Fitting a nanobody to the toxin RelE

This site on RelE, an addiction module toxin from Pasteurellaceae, poses a mixed chemical problem. A strand lies beside helices bearing charged, polar and aromatic side chains, and a binder must make up for the water it displaces from them. Every structure described here, like every gain, loss or tie, is computed rather than measured.

Target: MYQVYSANKYIQEFIDKKVSDSDYQRLMDVLEFMPNTRPFWGVTRFKYIFLNGIFLLYEIDETNKLVVILGVKFNNERKTFNFTRTPTQIKTIQKWINS

Starting nanobody: QVQLVESGGGLVQAGDSLRLSCAASGRTSSIFTMAWFRQAPGKEREFVAAIRLNPGSTYYADSVRGRFTISKDNAKNTVNLRMNSLKSEDTAIYYCAAHLYIDVDSPSDEDDYNYWGQGTQVTVSS

Computed backbone of the complex, before any changes:
């Protein structure tokens, strides 16, 4: 069973405000128990889920049994899914993993 | 959403001990940090203690280090604050707080907490 966290507050705010409890539970069932079964996003190391119009990008730290949600959006948005890892986000994830 | 409910506050004498509890409900499986803040009358809310629920790392304000202990009960989604050697300056409303994300600067920054309880009063008489 994997521990699942949002990378930052903006991702969590989207999940809190835009993701229903039933969709949240379905996403968490995959992320907590079967995150490795999902496809990679292009040639990146990130995996994704599409569920009920929600596009969710994540990565797995297998050593720590950790899933980090790196991005989330509605698929019906005109903009492509755009995730950029800032140095601060990367540093925080590394700090959490190493502490 | 996450709901937080504090309990265990009350009136005690200086030197006494008291244990606060914070029970979390709702979307609790993804809580990254739980913390205690406090607010005395006429003062700004201040950080008391925090715990990262996985792996269990703890953080304390200097004013309570050595006297207060934060701990978790993973089976019950509950965080406890054991307060020993209480002083009159510990009198405050104590708030439980939580956030579900990892990219934060400090566990002591109240702006990083997106869920808050209603608070429990602790009064320490001399």
């Amino acid at each position: 069973m994997y521990q699942v966290y949002s990378a930052n507050k903006y991702i969590q705010e989207f999940i809190d405000k835009k993701v229903s409890d039933s969709d949240y539970q379905r996403l968490m069932d995959v992320l907590e128990f079967m995150p490795n079964t999902r496809p990679f996003w292009g040639v990146t190391r990130f995996k994704y889920i599409f569920l009920n119009g929600i596009f969710l990008l994540y990565e797995i730290d297998e050593t720590n049994k950790l899933v980090v949600i790196l991005g989330v959006k509605f698929n019906n948005e005109r903009k492509t899914f755009n995730f950029t890892r800032t140095p601060t986000q990367i540093k925080t994830i590394q700090k959490w993993i190493n502490s | 959403q996450v709901q937080l409910v504090e309990s265990g506050g009350g009136l005690v004498q200086a030197g006494d001990s008291l244990r606060l509890s914070c029970a979390a409900s709702g979307r609790t499986s993804s809580i990254f940090t739980m913390a205690w803040f406090r607010q005395a009358p006429g003062k700004e809310r201040e950080f008391v203690a925090a715990i990262r629920l996985n792996p269990g790392s703890t953080y304390y304000a200097d004013s309570v280090r050595g006297r207060f202990t934060i701990s978790k009960d993973n089976a019950k989604n509950t965080v406890n604050l054991r307060m020993n050697s209480l002083k009159s300056e510990d009198t405050a409303i104590y708030y439980c707080a939580a956030h579900l994300y990892i990219d934060v600067d400090s566990p002591s920054d109240e702006d990083d907490y997106n869920y808050w309880g209603q608070g429990t009063q602790v009064t320490v008489s001399s």

Numbering runs sequentially along each chain, without an antibody scheme. Target residues are marked as RelE's, and all others belong to the nanobody. Each design is built on and compared with the template, the best design so far.

Problem: In CDR3, I102 rests against RelE's Y5, A7, V68, I93 and W96 and forms backbone hydrogen bonds with RelE's S6 and A7. N114 grazes RelE's Q12 and D16. How does I102→R/N114→G affect the favourability of binding?

Solution: It is predicted to fall sharply, and no reliable complex emerges. A charge in a hydrophobic patch is a likely cause, though the two substitutions are not separated.

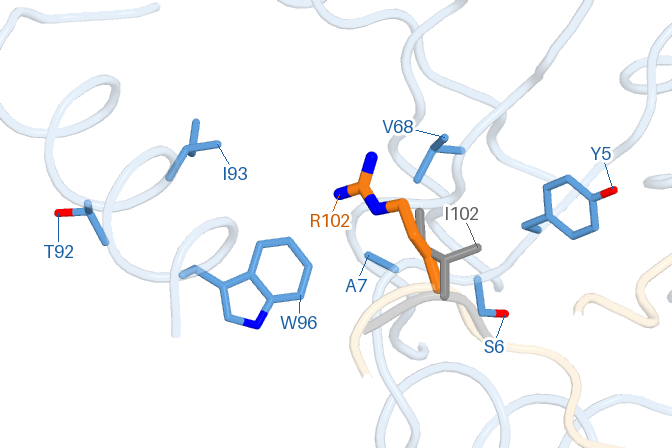
I102→R, with the old side chain gray, the new one orange, and RelE residues including Y5, V68 and W96 blue. The close-ups each come from a single predicted structure, whose polar contacts are dashed; a bond that most other predictions lack is treated as absent in the text.

Problem: F32 in CDR1 lies against RelE's Y5 and W96. Is F32→Y any cause for concern?

Solution: No, predicted binding is about the same, and the template stays. Y32 keeps only RelE's Y5. Elsewhere N54 gains a hydrogen bond to RelE's Q3 while Y101 leaves RelE's Q12, changes that may cancel.

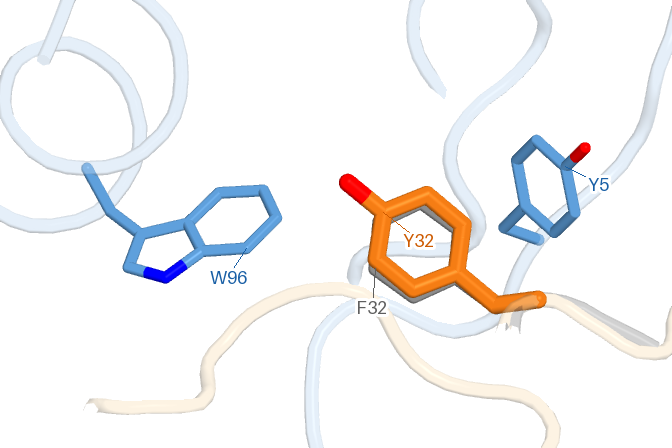
F32→Y beside RelE's Y5 and W96.

Problem: R27 forms a salt bridge with RelE's D21, leans on its Y24 and hydrogen-bonds to its backbone at I15 and V19. S29 bonds to RelE's E32, F32 meets RelE's Y5 and W96, and D103 contacts RelE's A7 and N8. Up, down or flat for R27→E/S29→E/F32→L/D103→L?

Solution: Far down in predicted binding, with no dependable placement. The new glutamates plausibly repel RelE's D21 and E32.

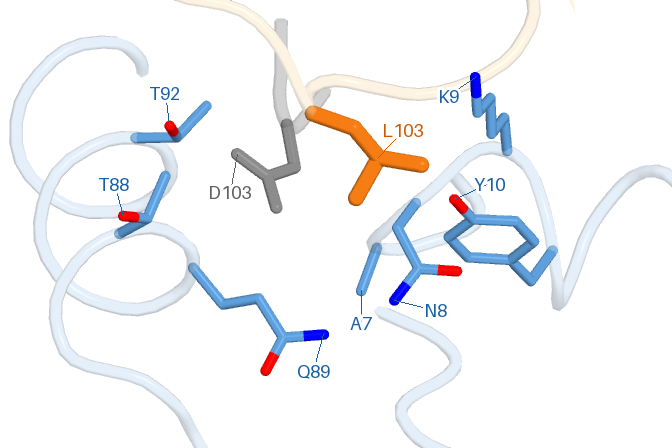
D103→L, overlaid on the template's pose, near RelE's A7, N8 and K9.

Problem: S30 hydrogen-bonds to the backbone of RelE's V4, R27 pairs with RelE's D21, and F32 and I102 share RelE's Y5 and W96. Does R27→I/S30→M/F32→W/I102→V enhance binding?

Solution: No, predicted binding is greatly diminished, and the arrangement is uncertain. Losing arginine's polar bonds may matter, but no single substitution can be blamed.

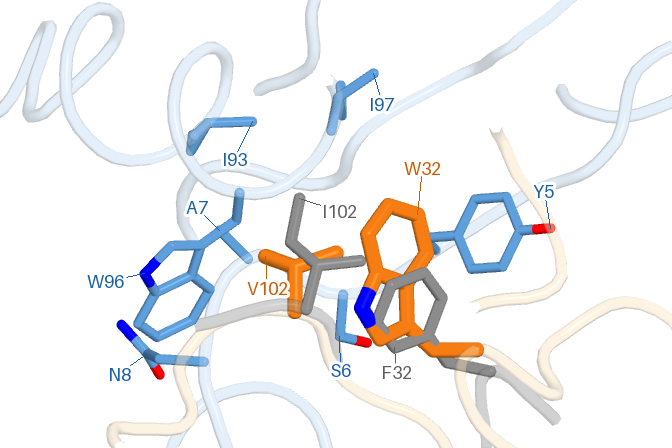
I102→V and F32→W near RelE's Y5, A7 and W96.

Problem: The side chains of R27 and S30 both bond to RelE's backbone. Is R27→H/S30→D an upgrade?

Solution: No, it is a large predicted downgrade, without a convincing complex. Histidine probably lacks the reach and charge to replace arginine, and aspartate cannot donate a hydrogen bond as serine does.

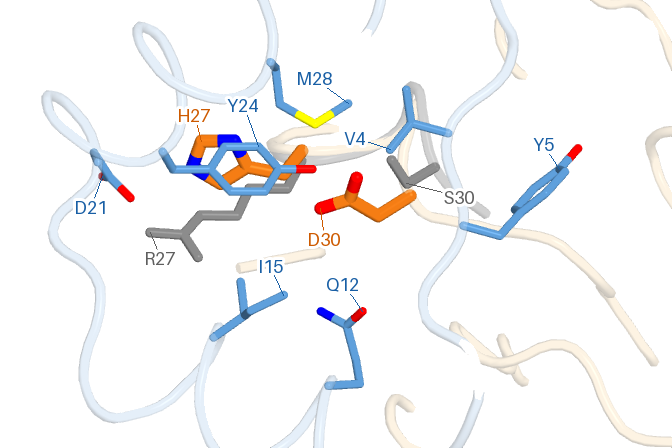
R27→H and S30→D, overlaid on the template's pose, near RelE's V4, D21 and Y24.

Problem: N54 skims RelE's Q3 and Y5, S57 skims RelE's S99, I102 occupies the hydrophobic patch, and Y115 hydrogen-bonds to RelE's D16. True or false: N54→D/S57→T/I102→D/Y115→M binds about as well as the template?

Solution: False, it is expected to bind far worse, and its position is unresolved. Burying a charge at 102 and removing the Y115 hydroxyl are both plausible costs.

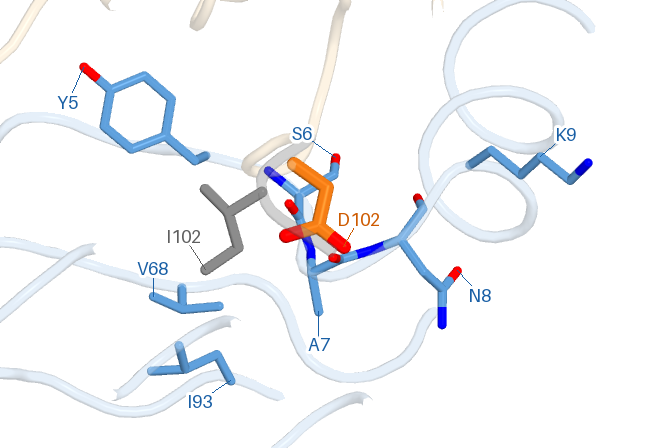
I102→D, overlaid on the template's pose, near RelE's Y5, A7 and V68.

Problem: L100 and D103 pair with RelE's backbone at S6 and A7, and L100 touches RelE's Q12. Y101 covers RelE's S6, N8, K9 and Q12, while V104 has no lasting partner. How does L100→A/Y101→V/D103→E/V104→I affect the favourability of binding?

Solution: It goes down in the prediction. A100 preserves leucine's contacts, but V101 reaches only RelE's N8 and K9. E103 gives up the backbone bond and meets RelE's W96, which I104 also grazes. Less coverage and weaker pairing may explain the loss.

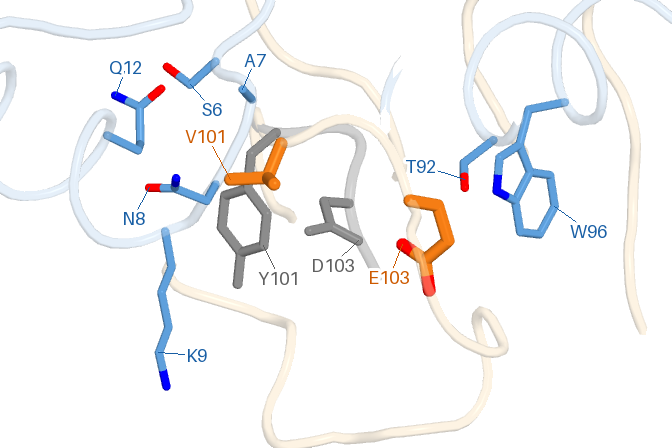
Y101→V and D103→E near RelE's N8, K9 and W96.

Problem: L100 lies against RelE's Q12, I102 spans the hydrophobic patch, and both pair with RelE's S6. Is L100→G/I102→V any cause for concern?

Solution: No, predicted binding improves, and this design becomes the template. Both pairings with RelE's S6 survive, and the G100 backbone bonds to RelE's Q12. Y115 settles against RelE's Q12 and D16, and the D111 backbone bonds to RelE's K9. V102 covers less, keeping RelE's Y5, A7 and I93, and the bonds from 102 to RelE's A7 and from S30 to RelE's V4 disappear. Removing leucine may let CDR3 approach the helix, although neither substitution is isolated.

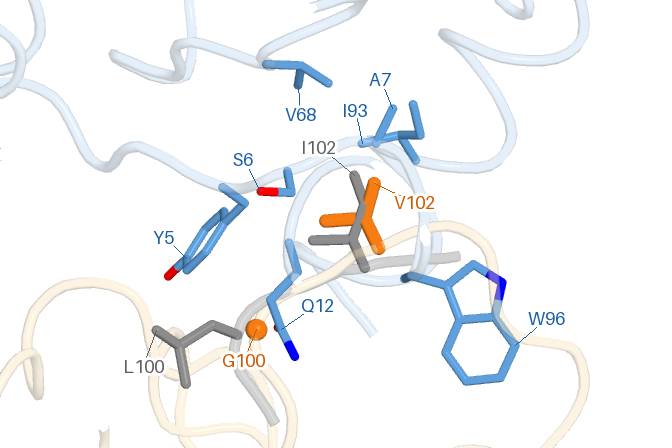
L100→G and I102→V near RelE's Y5, S6 and Q12.

Problem: D111 bonds through its backbone to RelE's K9. Up, down or flat for D111→E?

Solution: Flat, by prediction, so the template keeps D111. E111 has no persistent contact, suggesting that this bond contributes little.

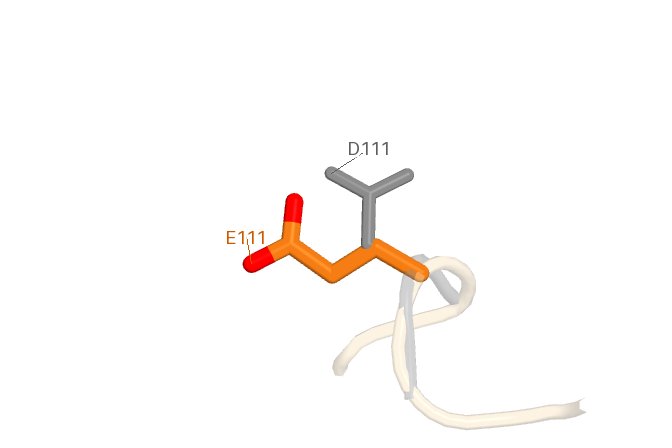
D111→E, with no RelE residue near enough to draw.

Problem: In the template, N114 hydrogen-bonds to RelE's Q12. Does N114→S enhance binding?

Solution: Yes, predicted binding is enhanced, and S114 joins the template. Serine bonds to the same partner, so the contacts do not explain the gain. A shorter polar side chain may simply fit more easily beside the helix.

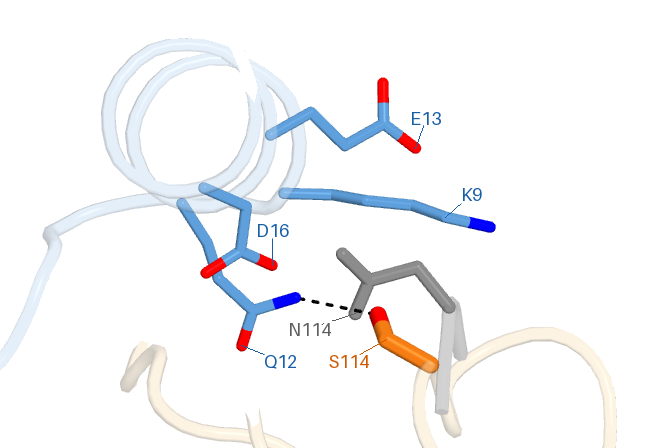
N114→S beside RelE's K9, Q12, E13 and D16.

Problem: S29 bonds to RelE's E32, I31 grazes and F32 rests on RelE's Y5, and G100 bonds to RelE's S6 and Q12. Is S29→W/I31→V/F32→Y/G100→F an upgrade?

Solution: No, it is a large predicted downgrade. W29 trades its hydrogen bond for broad contact, including RelE's I15, Y24 and M28, while V31 and Y32 keep the old contacts. F100 presses on RelE's Q12, and Y115 stops resting against RelE's D16. The added bulk may disturb how the loops sit, despite touching more of the target.

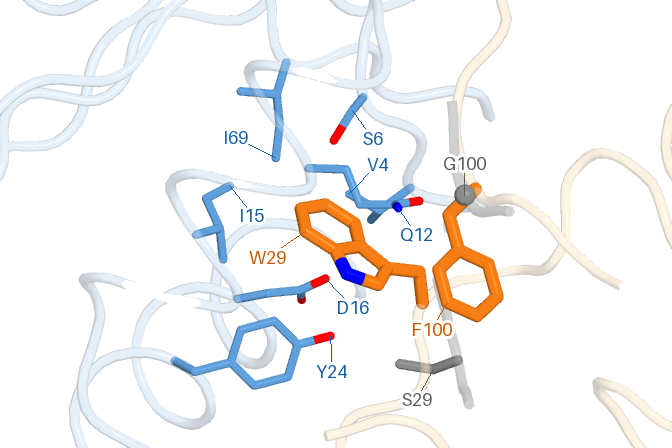
S29→W and G100→F near RelE's V4, Q12, I15 and Y24.

Problem: F32 meets RelE's Y5. RelE's Q12 is grazed by H99, covered by Y101 and hydrogen-bonded by S114. True or false: F32→Y/H99→S/Y101→Q/S114→H binds about as well as the template?

Solution: False, predicted binding is far worse, with no trustworthy complex. Since F32→Y alone is neutral on the starting design, suspicion falls on the others, particularly losing the ring at 101 and enlarging 114.

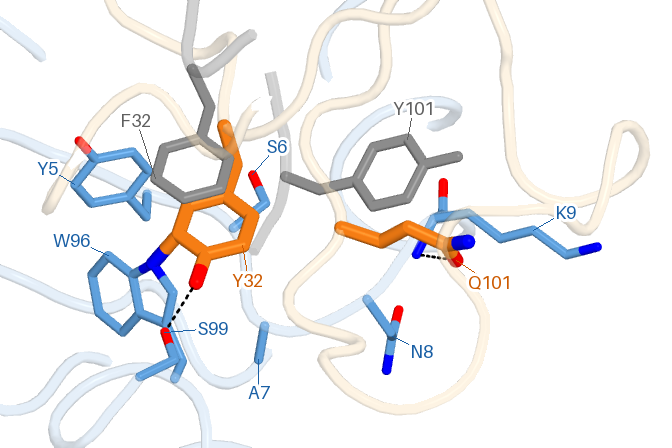
Y101→Q and F32→Y near RelE's Y5, S6, N8 and K9.

Problem: S30 skims RelE's V4, Y5 and Y24. Y101 spans RelE's S6, N8, K9 and Q12, V102 meets RelE's Y5, A7 and W96, and D103 contacts RelE's A7 and N8. How does S30→G/Y101→M/V102→F/D103→S affect the favourability of binding?

Solution: It is computed to go down. G30 still only skims, M101 keeps just RelE's N8 and K9, F102 lies on RelE's Y5, L66 and V68, and S103 loses steady contact. Reduced coverage at 101 and lost pairing at 103 are again plausible causes.

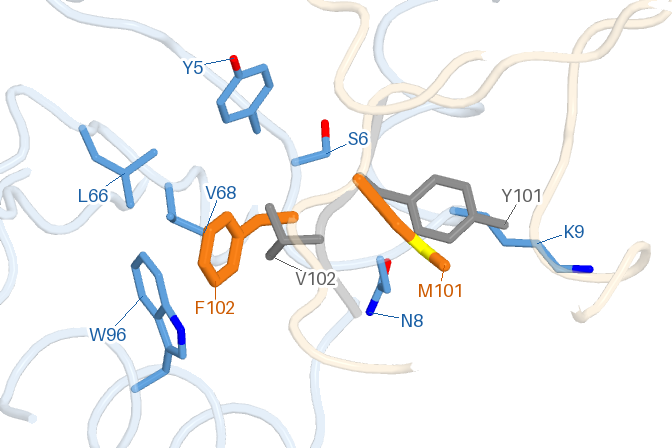
V102→F and Y101→M near RelE's Y5, K9, L66 and V68.

Problem: F32 rests on RelE's Y5, H99 grazes RelE's Q12, and P55 and D112 have no lasting partners. Is F32→Y/P55→D/H99→F/D112→A any cause for concern?

Solution: No, binding is predicted to improve, and all four substitutions enter the template. Y32 and F99 keep the old contacts, D55 stays free, and A112 brushes RelE's K9. N54 now rests on RelE's Y5, while D103 leaves RelE's N8. These small shifts do not clearly explain the gain.

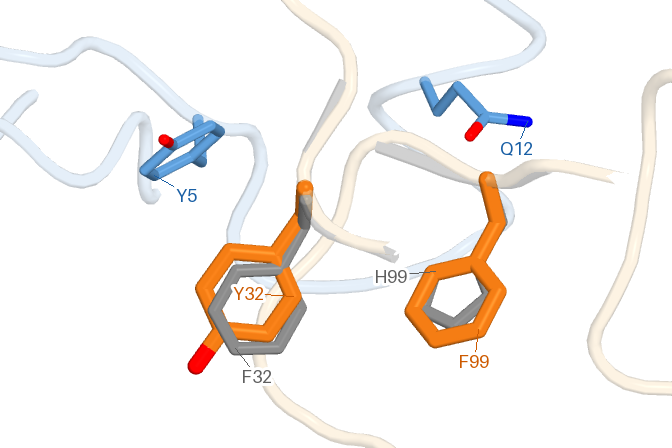
F32→Y and H99→F with RelE's Y5 and Q12.

Problem: N54 rests on RelE's Y5, A112 brushes RelE's K9, and G100 and S114 bond to RelE's Q12. Up, down or flat for N54→I/G100→L/A112→D/S114→N?

Solution: Far down, by prediction. I54 keeps its contact and D112 has none. L100 retains the backbone bonds and leans on RelE's Q12, which loses its bond to 114 and its contact with Y115. D111 also releases RelE's K9. This fits the idea that bulk at 100 and 114 hinders approach to the helix.

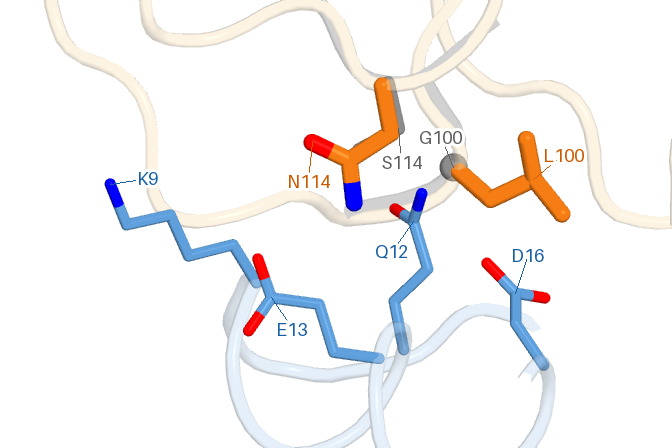
G100→L and S114→N, with the template overlaid on the new pose, near RelE's K9, Q12 and D16.

Problem: S57 in CDR2 has no steady partner on RelE. Does S57→R enhance binding?

Solution: No, predicted binding is essentially unaltered, and the template stays. D103 regains RelE's N8, but R57 finds no partner and probably faces solvent.

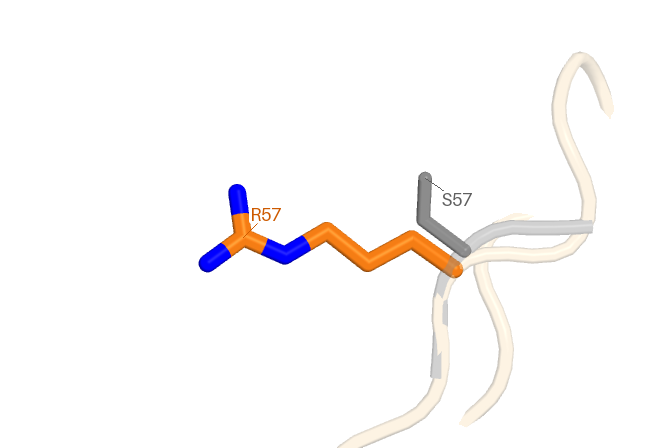
S57→R, with no RelE residue near enough to draw.

The best design overall carries F32→Y/P55→D/H99→F/L100→G/I102→V/D112→A/N114→S. It is predicted to bind far better than the start, with a confidently modelled interface.

Final nanobody: QVQLVESGGGLVQAGDSLRLSCAASGRTSSIYTMAWFRQAPGKEREFVAAIRLNDGSTYYADSVRGRFTISKDNAKNTVNLRMNSLKSEDTAIYYCAAFGYVDVDSPSDEDAYSYWGQGTQVTVSS

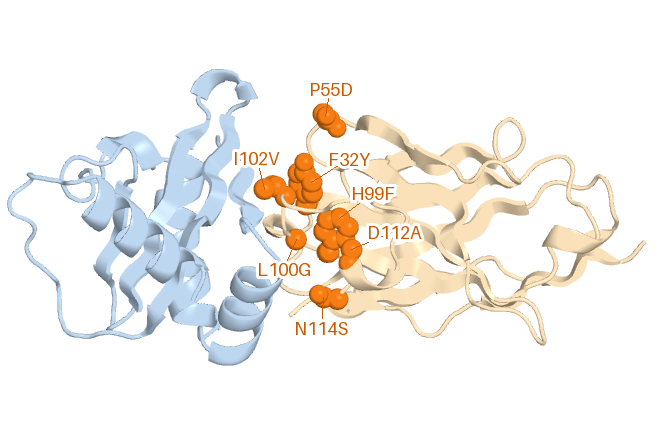
The final complex, with RelE pale blue, the nanobody pale orange and the substituted side chains as orange spheres.

The predictions favour a CDR3 whose backbone pairs with RelE's S6 and A7 through positions 100, 102 and 103. They favour glycine at 100, tyrosine's broad ring at 101, a modest hydrophobic side chain at 102 and retention of D103. Beside the helix, small polar S114 and aromatic Y115 engage RelE's Q12 and D16. In CDR1, long, positive R27 complements RelE's D21 and nearby backbone, and either phenylalanine or tyrosine at 32 covers RelE's Y5.

They disfavour charge at 102, replacement of R27 or Y101, acidic residues in CDR1, and bulk at 100 or 114. Most of these preferences are inferred from grouped substitutions, and only serine at 114 shows a predicted gain on its own.